Tuning a nanobody against a PIN domain-containing protein

The target is a PIN domain-containing protein from Cyanophyceae: MTNKRQFVFDTNVLISAFLFNQSKPRQGLDKAQEIGVVILSNSVFSELEEVLFRRKFDRYITVERRKELLENLTQTAQFIDVTEQIYECRDPKDNKYLELAVNGKAECIVTGDNDLLVLNPFQGIAILTVQGFLVLY

The starting nanobody, numbered sequentially like the target, is: QLQLVESGGGLVQPGGSLRLSCEASGSSISIYDLAWYRQAPGKQRELVAWIDDLGDTEYADSVKGRFTISRDNAKNTVYLQMNSLRPEDTAIYYCAAFYFSPEGGSSHWGKGTPVTVSS

Backbone model:
């Protein structure tokens, strides 16, 4: 049987995982990659790239290291074509994570966004904080 | 938990100005990065302006020189001054707060305030 465990991480969690080694976001990302696969869409990836390369992060990690972290993520992630639109979230910005999770048949969305967290569970998809993910998995 | 409420949107003619306010409650904004995003009908939400916890700012190319983000930590409020408005600035504007941490971080969003630029 192929592994069908698929996980969505929001941009905030991924950035925190990249900035802080030995952190709960990093532990969450590592756990997800150990037991399954992180999935991405073009829109989620574009947002991650835009945020990761803001000047504020220059004081934490070099541009070169950020490029390396992003390349490593894309080498291990599975990209999903998003074809269905989701309008369930009252904050339209967060619809892209729901769209990714539904189209990719993700088991879980790991997020710090309260507008997403209040939807837990969404169509059988768990929506958890990093801490909640680590406790459950 | 941090809650964000936008105000100041409305109808304005091209070339006009508006000032958006986002008042936070529930906790202090001092540790947060703050941002304004906008979403026009049929388009994806886009970043407009960002101000980090140290006060450094960044802007989308389309608004540089016309928009100014600022924060007042004592009033727990972030502002967007919008000058020289154009029809393409028409959108719902959202206030957002982001905290990045070893514990998982958080993000918070307002419900938006509509801005219409038309003659």
């Amino acid at each position: 049987m192929t592994n069908k465990r698929q996980f969505v991480f929001d941009t905030n969690v991924l950035i925190s995982a990249f900035l802080f080694n030995q952190s709960k976001p990093r532990q969450g990302l590592d756990k997800a990659q150990e037991i399954g696969v992180v999935i991405l869409s073009n829109s989620v990836f574009s947002e991650l790239e835009e945020v990761l390369f803001r000047r504020k992060f220059d004081r934490y990690i070099t541009v070169e290291r950020r490029k390396e972290l992003l390349e490593n993520l894309t080498q291990t992630a599975q990209f999903i074509d998003v074809t269905e639109q989701i309008y369930e979230c009252r904050d339209p910005k967060d619809n892209k994570y729901l769209e990714l999770a539904v189209n990719g048949k993700a088991e879980c969305i790991v997020t710090g966004d309260n507008d997403l967290l209040v939807l837990n569970p969404f169509q059988g998809i768990a929506i958890l904080t990093v801490q909640g993910f680590l406790v459950l998995y | 938990q941090l809650q964000l409420v936008e105000s100041g949107g409305g109808l304005v003619q091209p070339g006009g100005s508006l000032r958006l306010s986002c008042e936070a409650s529930g906790s202090s904004i001092s540790i947060y990065d703050l941002a304004w995003y906008r979403q026009a009908p049929g388009k994806q939400r886009e970043l407009v302006a960002w101000i980090d916890d140290l006060g450094d700012t960044e802007y989308a190319d389309s608004v540089k020189g016309r928009f100014t983000i600022s924060r007042d930590n004592a009033k727990n409020t972030v502002y967007l001054q919008m000058n020289s408005l154009r029809p393409e600035d028409t959108a719902i504007y959202y206030c957002a707060a982001f905290y990045f941490s070893p514990e998982g971080g958080s993000s918070h969003w307002g419900k938006g305030t509509p801005v219409t630029v038309s003659s």

Every structure and binding change here comes from a computational model, and none is measured.

Trial 1. With the swap F98I in its CDR3 loop, would the binder hold the target more firmly?

Result: No, the predicted hold is about as firm as before. The binder's Phe98 only grazes target Asn12, whereas isoleucine packs against it. Hydrogen bonds appear elsewhere to target Asp113 and Asn114, but binder Tyr99 loses its backbone bond to Asn12, so the changes may cancel. The starting sequence remains the working design.

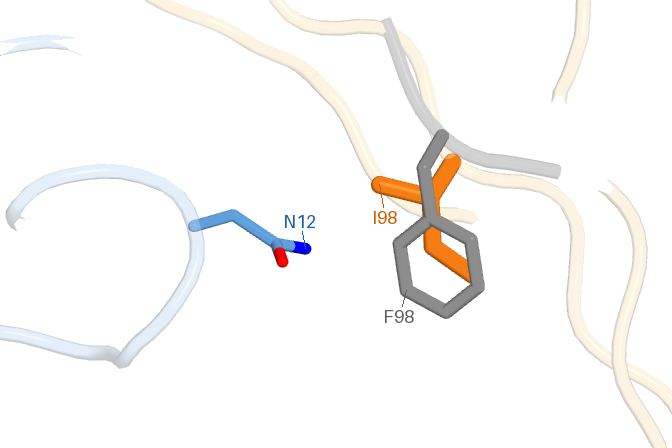
F98I beside target Asn12, with the old side chain gray, the new one orange and the target residue blue. Each close-up shows one of several predicted models, with close polar atoms joined by dashes; the discussion ignores those that don't recur across predictions.

Trial 2. Does S101F, also in CDR3, make this a weaker binder?

Result: Yes, it is predicted to be weaker, and the swap is dropped. Binder Ser101 lightly touches target Ser16, Phe20 and Pro25. With phenylalanine, the binder cannot be placed reliably, perhaps because the ring needs more room than this spot offers.

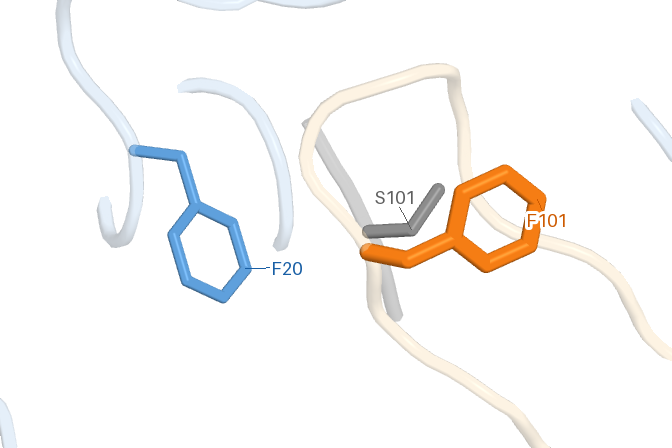
S101F beside target Phe20.

Trial 3. How does E58T in CDR2 alter recognition of the target?

Result: Predicted recognition worsens, so the binder keeps Glu58. This glutamate lies against target Arg54 and Arg55 and hydrogen-bonds to the latter's backbone. A shorter, uncharged threonine may suit that positive patch less well, though its pose is too uncertain to tell.

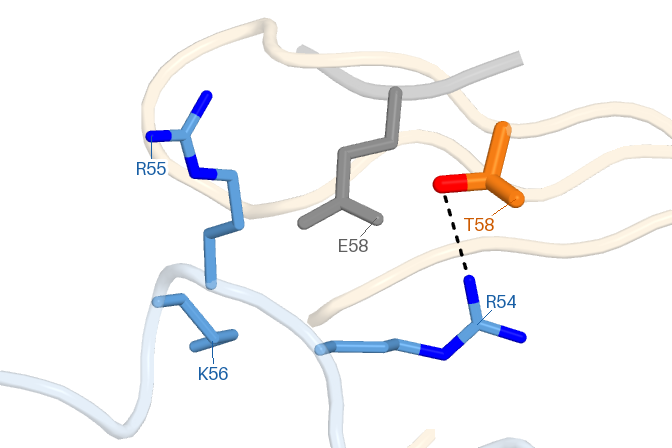
E58T with target Arg54, Arg55 and Lys56.

Trial 4. What is the binding outcome of S107D in CDR3?

Result: Modelled binding is impaired, and the swap is discarded. Binder Ser107 makes a backbone-to-backbone hydrogen bond with target Gly112. The variant has no dependable pose, but one plausible difficulty is placing a negative charge near target Asp113.

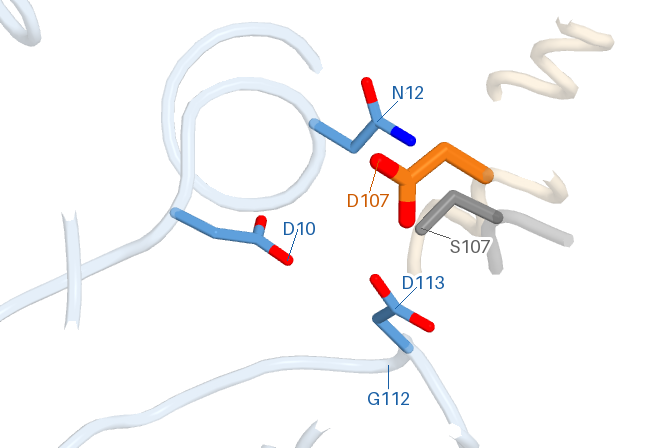
S107D with target Asp10, Asn12, Gly112 and Asp113.

Trial 5. Would F100L and S107N together in CDR3 give a firmer hold?

Result: No, the predicted hold is less firm, and neither is kept. Binder Phe100 rests against target Asn12, Ile15, Leu19 and Phe57, a mostly hydrophobic patch that leucine may fill less fully. Asparagine could also disturb the backbone bond to target Gly112. With the swaps combined and the pose uncertain, the cause stays open.

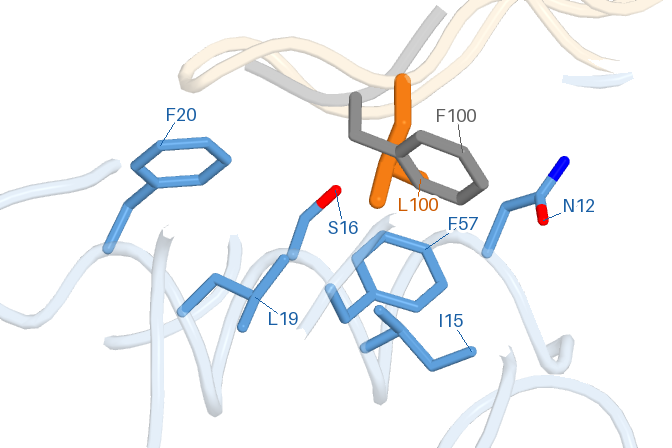
F100L with target Asn12, Ile15, Leu19, Phe57 and their neighbours.

Trial 6. Does pairing P102A with S107G in CDR3 weaken the binder?

Result: No, predicted binding is roughly equivalent, and the working design stands. Like proline, Ala102 contacts target Phe20 and bonds backbone to backbone with target Lys24. Binder Gly107 loses the bond to target Gly112, and binder Tyr99 loses its bond to target Asn12. New salt bridges, from binder Arg45 to target Glu47 and binder Glu58 to target Arg54, may compensate.

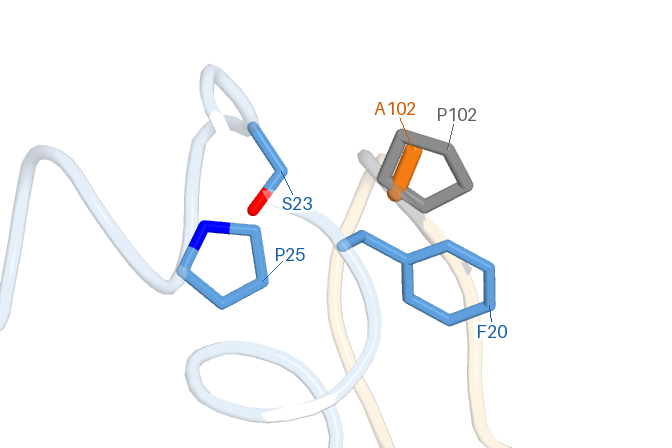
P102A with target Phe20, Ser23 and Pro25.

Trial 7. How do Y99W and S107D together in CDR3 affect recognition?

Result: Predicted recognition worsens sharply, and both are dropped. The original residues make backbone bonds to target Asn12 and Gly112, while the variant cannot be positioned with confidence. S107D alone costs less, which suggests that the bulky tryptophan adds to the harm in this pairing.

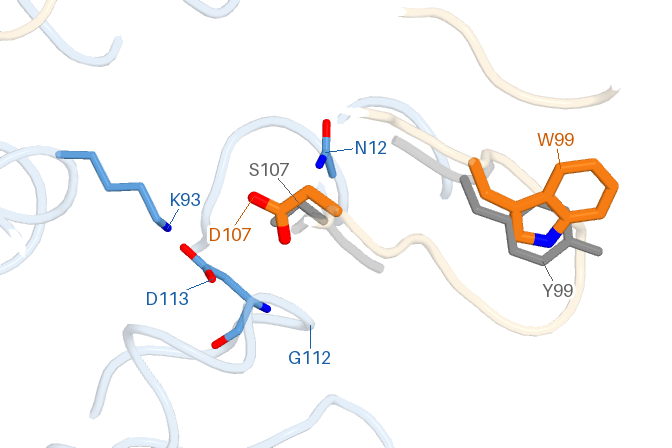
Y99W and S107D with target Asn12, Lys93, Gly112 and Asp113.

Trial 8. What does F100Y do to binding?

Result: Computed binding improves, and F100Y enters the working design. Tyrosine packs against the same target residues as phenylalanine: Asn12, Ile15, Leu19 and Phe57. It preserves the aromatic ring and adds a hydroxyl, but no new hydrogen bond appears, so the contacts do not explain the gain.

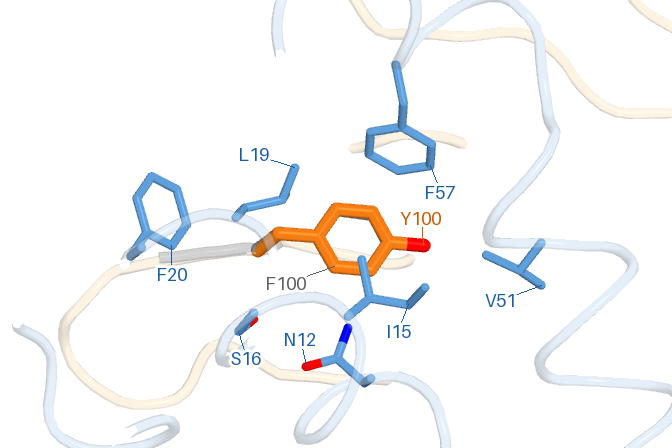
F100Y with target Asn12, Ile15, Leu19, Phe57 and their neighbours.

Trial 9. With L54W in CDR2 and F98N in CDR3, would the binder hold on more firmly?

Result: No, the modelled hold is about the same, and the pair is set aside. Binder Trp54 keeps leucine's contact with target Arg59 and also reaches Lys56, while binder Asn98 hydrogen-bonds to target Asn12. Elsewhere, salt bridges form to target Arg54 and Arg55, but binder Leu47 and Glu58 lose contacts in that same patch, possibly evening things out.

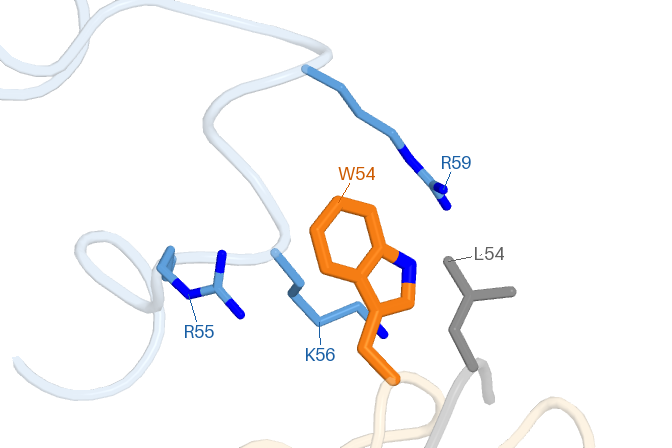
L54W with target Arg55, Lys56 and Arg59.

Trial 10. Is the binder weaker with L54W and Y99L?

Result: No, it is predicted to be about equivalent, and neither swap is adopted. Binder Trp54 leans on target Arg59 as leucine does, although binder Leu47 loses contact with target Arg54. Binder Leu99 retains the bond to target Asn12, which uses the backbone and so may not need an aromatic side chain.

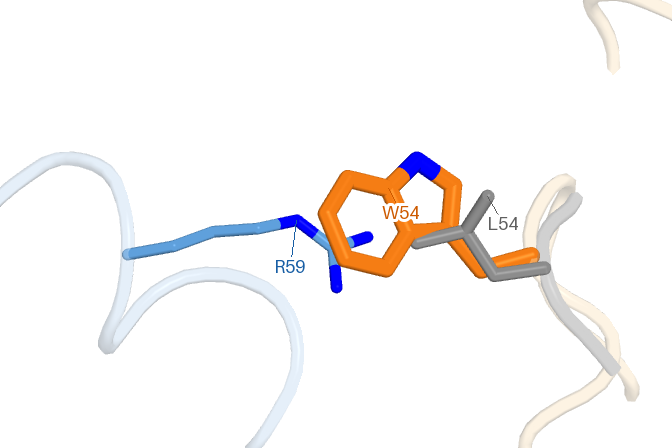
L54W beside target Arg59.

Trial 11. How does D33E in CDR1 change recognition?

Result: Predicted recognition is far worse, so the binder keeps Asp33. This aspartate packs against target Lys56 and forms a salt bridge with it. Glutamate has the same charge and is only one carbon longer, yet yields no reliable pose. The likely lesson is that reach matters here as well as charge.

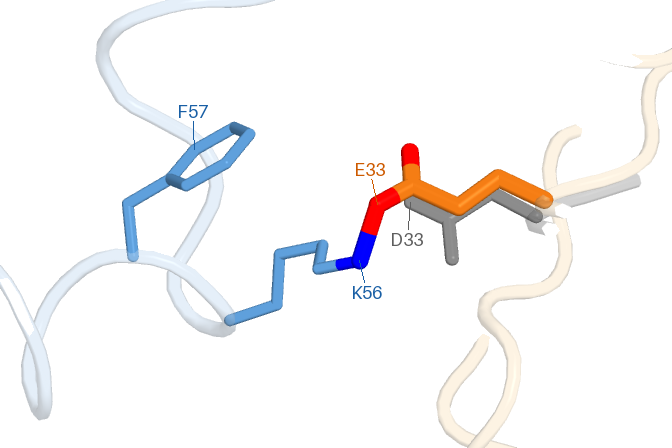
D33E with target Lys56 and Phe57.

Trial 12. What is the binding outcome of F98N alone?

Result: Predicted binding improves, and F98N joins F100Y in the working design. Where phenylalanine only brushes target Asn12, asparagine packs against it and forms a hydrogen bond. Isoleucine offered packing without benefit, so the polar amide is probably what helps.

Other contacts change too. Binder Asp33 gains a salt bridge to target Arg54, and framework Gln39 and Gln44 bond to target Pro92 and Glu99, while some packing on target Arg54 and Arg59 is lost. Trial 9 differs only by L54W, which suggests that tryptophan offsets the benefit there.

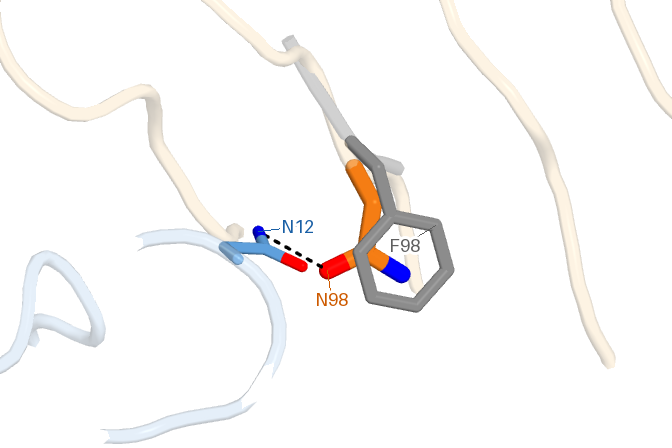
F98N beside target Asn12.

Trial 13. Would L54Q in CDR2 and S106L in CDR3 make the hold firmer?

Result: Yes, the predicted hold is firmer, and both enter the working design. Binder Leu54, which by now rests on target Lys56, becomes a glutamine that just grazes target Arg59. Binder Leu106 keeps serine's backbone bond to target Asn12.

The pose shifts, bringing binder Tyr37 into a hydrogen bond with target Arg54, and binder Leu47 and Trp50 against target Glu50 and Arg55, respectively. The links just gained by binder Asp33, Gln39 and Gln44 disappear. The benefit may come from this repositioning, and neither swap can be credited alone.

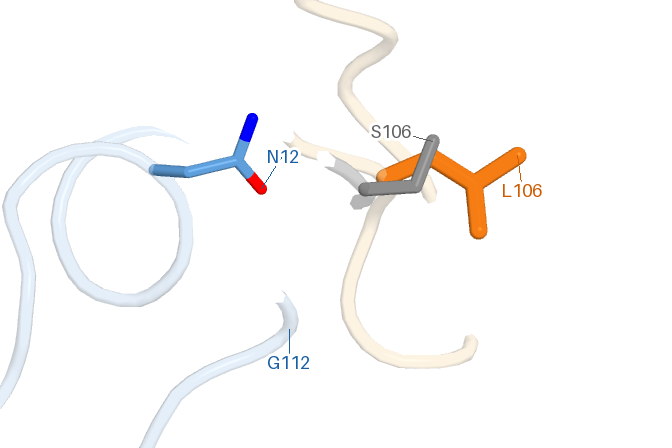
S106L with target Asn12 and Gly112.

Trial 14. Do Y99R and Y100I make this a weaker binder?

Result: Yes, it is predicted to be much weaker, and both are rejected. Binder Arg99 finds no consistent partner. Binder Ile100 touches target Ile15, Ser16 and Phe57 but lacks tyrosine's packing on Asn12 and Leu19. Other losses include the salt bridge from binder Asp52 to target Arg59. Removing the ring at 100 is a plausible cause, in line with trial 5, though neither trial isolates it.

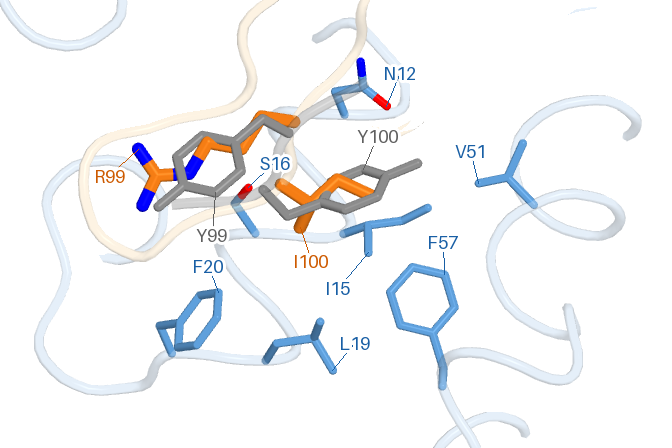
Y99R and Y100I with target Asn12, Ile15, Ser16, Leu19, Phe57 and their neighbours.

Trial 15. How does G105V in CDR3 alter recognition?

Result: Modelled recognition worsens greatly, and the binder keeps Gly105. Glycine skims target Asn12, Ser16 and Gly112, whereas valine packs against Asn12 and Val13. Some contacts form elsewhere, but binder Asp53 loses its salt bridge to target Lys56, and the packing on target Glu50 and Arg55 from trial 13 goes. The loop may need glycine's small size or flexibility to seat the rest of the binder.

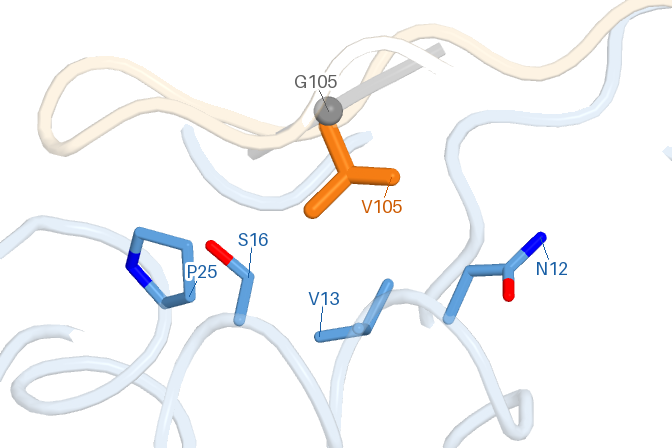
G105V with target Asn12, Val13, Ser16 and Pro25.

The best design overall comes from trial 13 and carries L54Q, F98N, F100Y and S106L. It is predicted to bind far better than the start, with moderate confidence in the modelled interface.

Its sequence is: QLQLVESGGGLVQPGGSLRLSCEASGSSISIYDLAWYRQAPGKQRELVAWIDDQGDTEYADSVKGRFTISRDNAKNTVYLQMNSLRPEDTAIYYCAANYYSPEGGLSHWGKGTPVTVSS

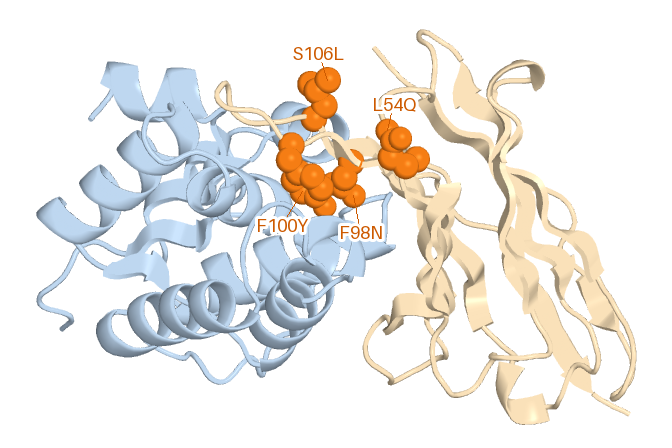
The final complex, with the target pale blue, the binder pale orange and the side chains that differ from the start as orange spheres.

So what does this target want? In CDR3, the predictions favor an aromatic ring at binder position 100, preferably tyrosine, against target Ile15, Leu19 and Phe57, and an asparagine at 98 to hydrogen-bond with target Asn12. They also favor acidic binder residues at 33, 52, 53 and 58, facing the positive stretch of target Arg54, Arg55, Lys56 and Arg59, with binder Trp50 packed alongside. Of that group, only 33 and 58 are tested by swaps. Binder Gln54 and Leu106 are favored as a pair.

The predictions argue against lengthening the binder's Asp33, trading Glu58 for threonine, adding bulk at Ser101 or Gly105, or putting aspartate at 107, especially with tryptophan at 99. Extra local packing is not enough to improve predicted binding, so judge each swap by what happens across the whole interface.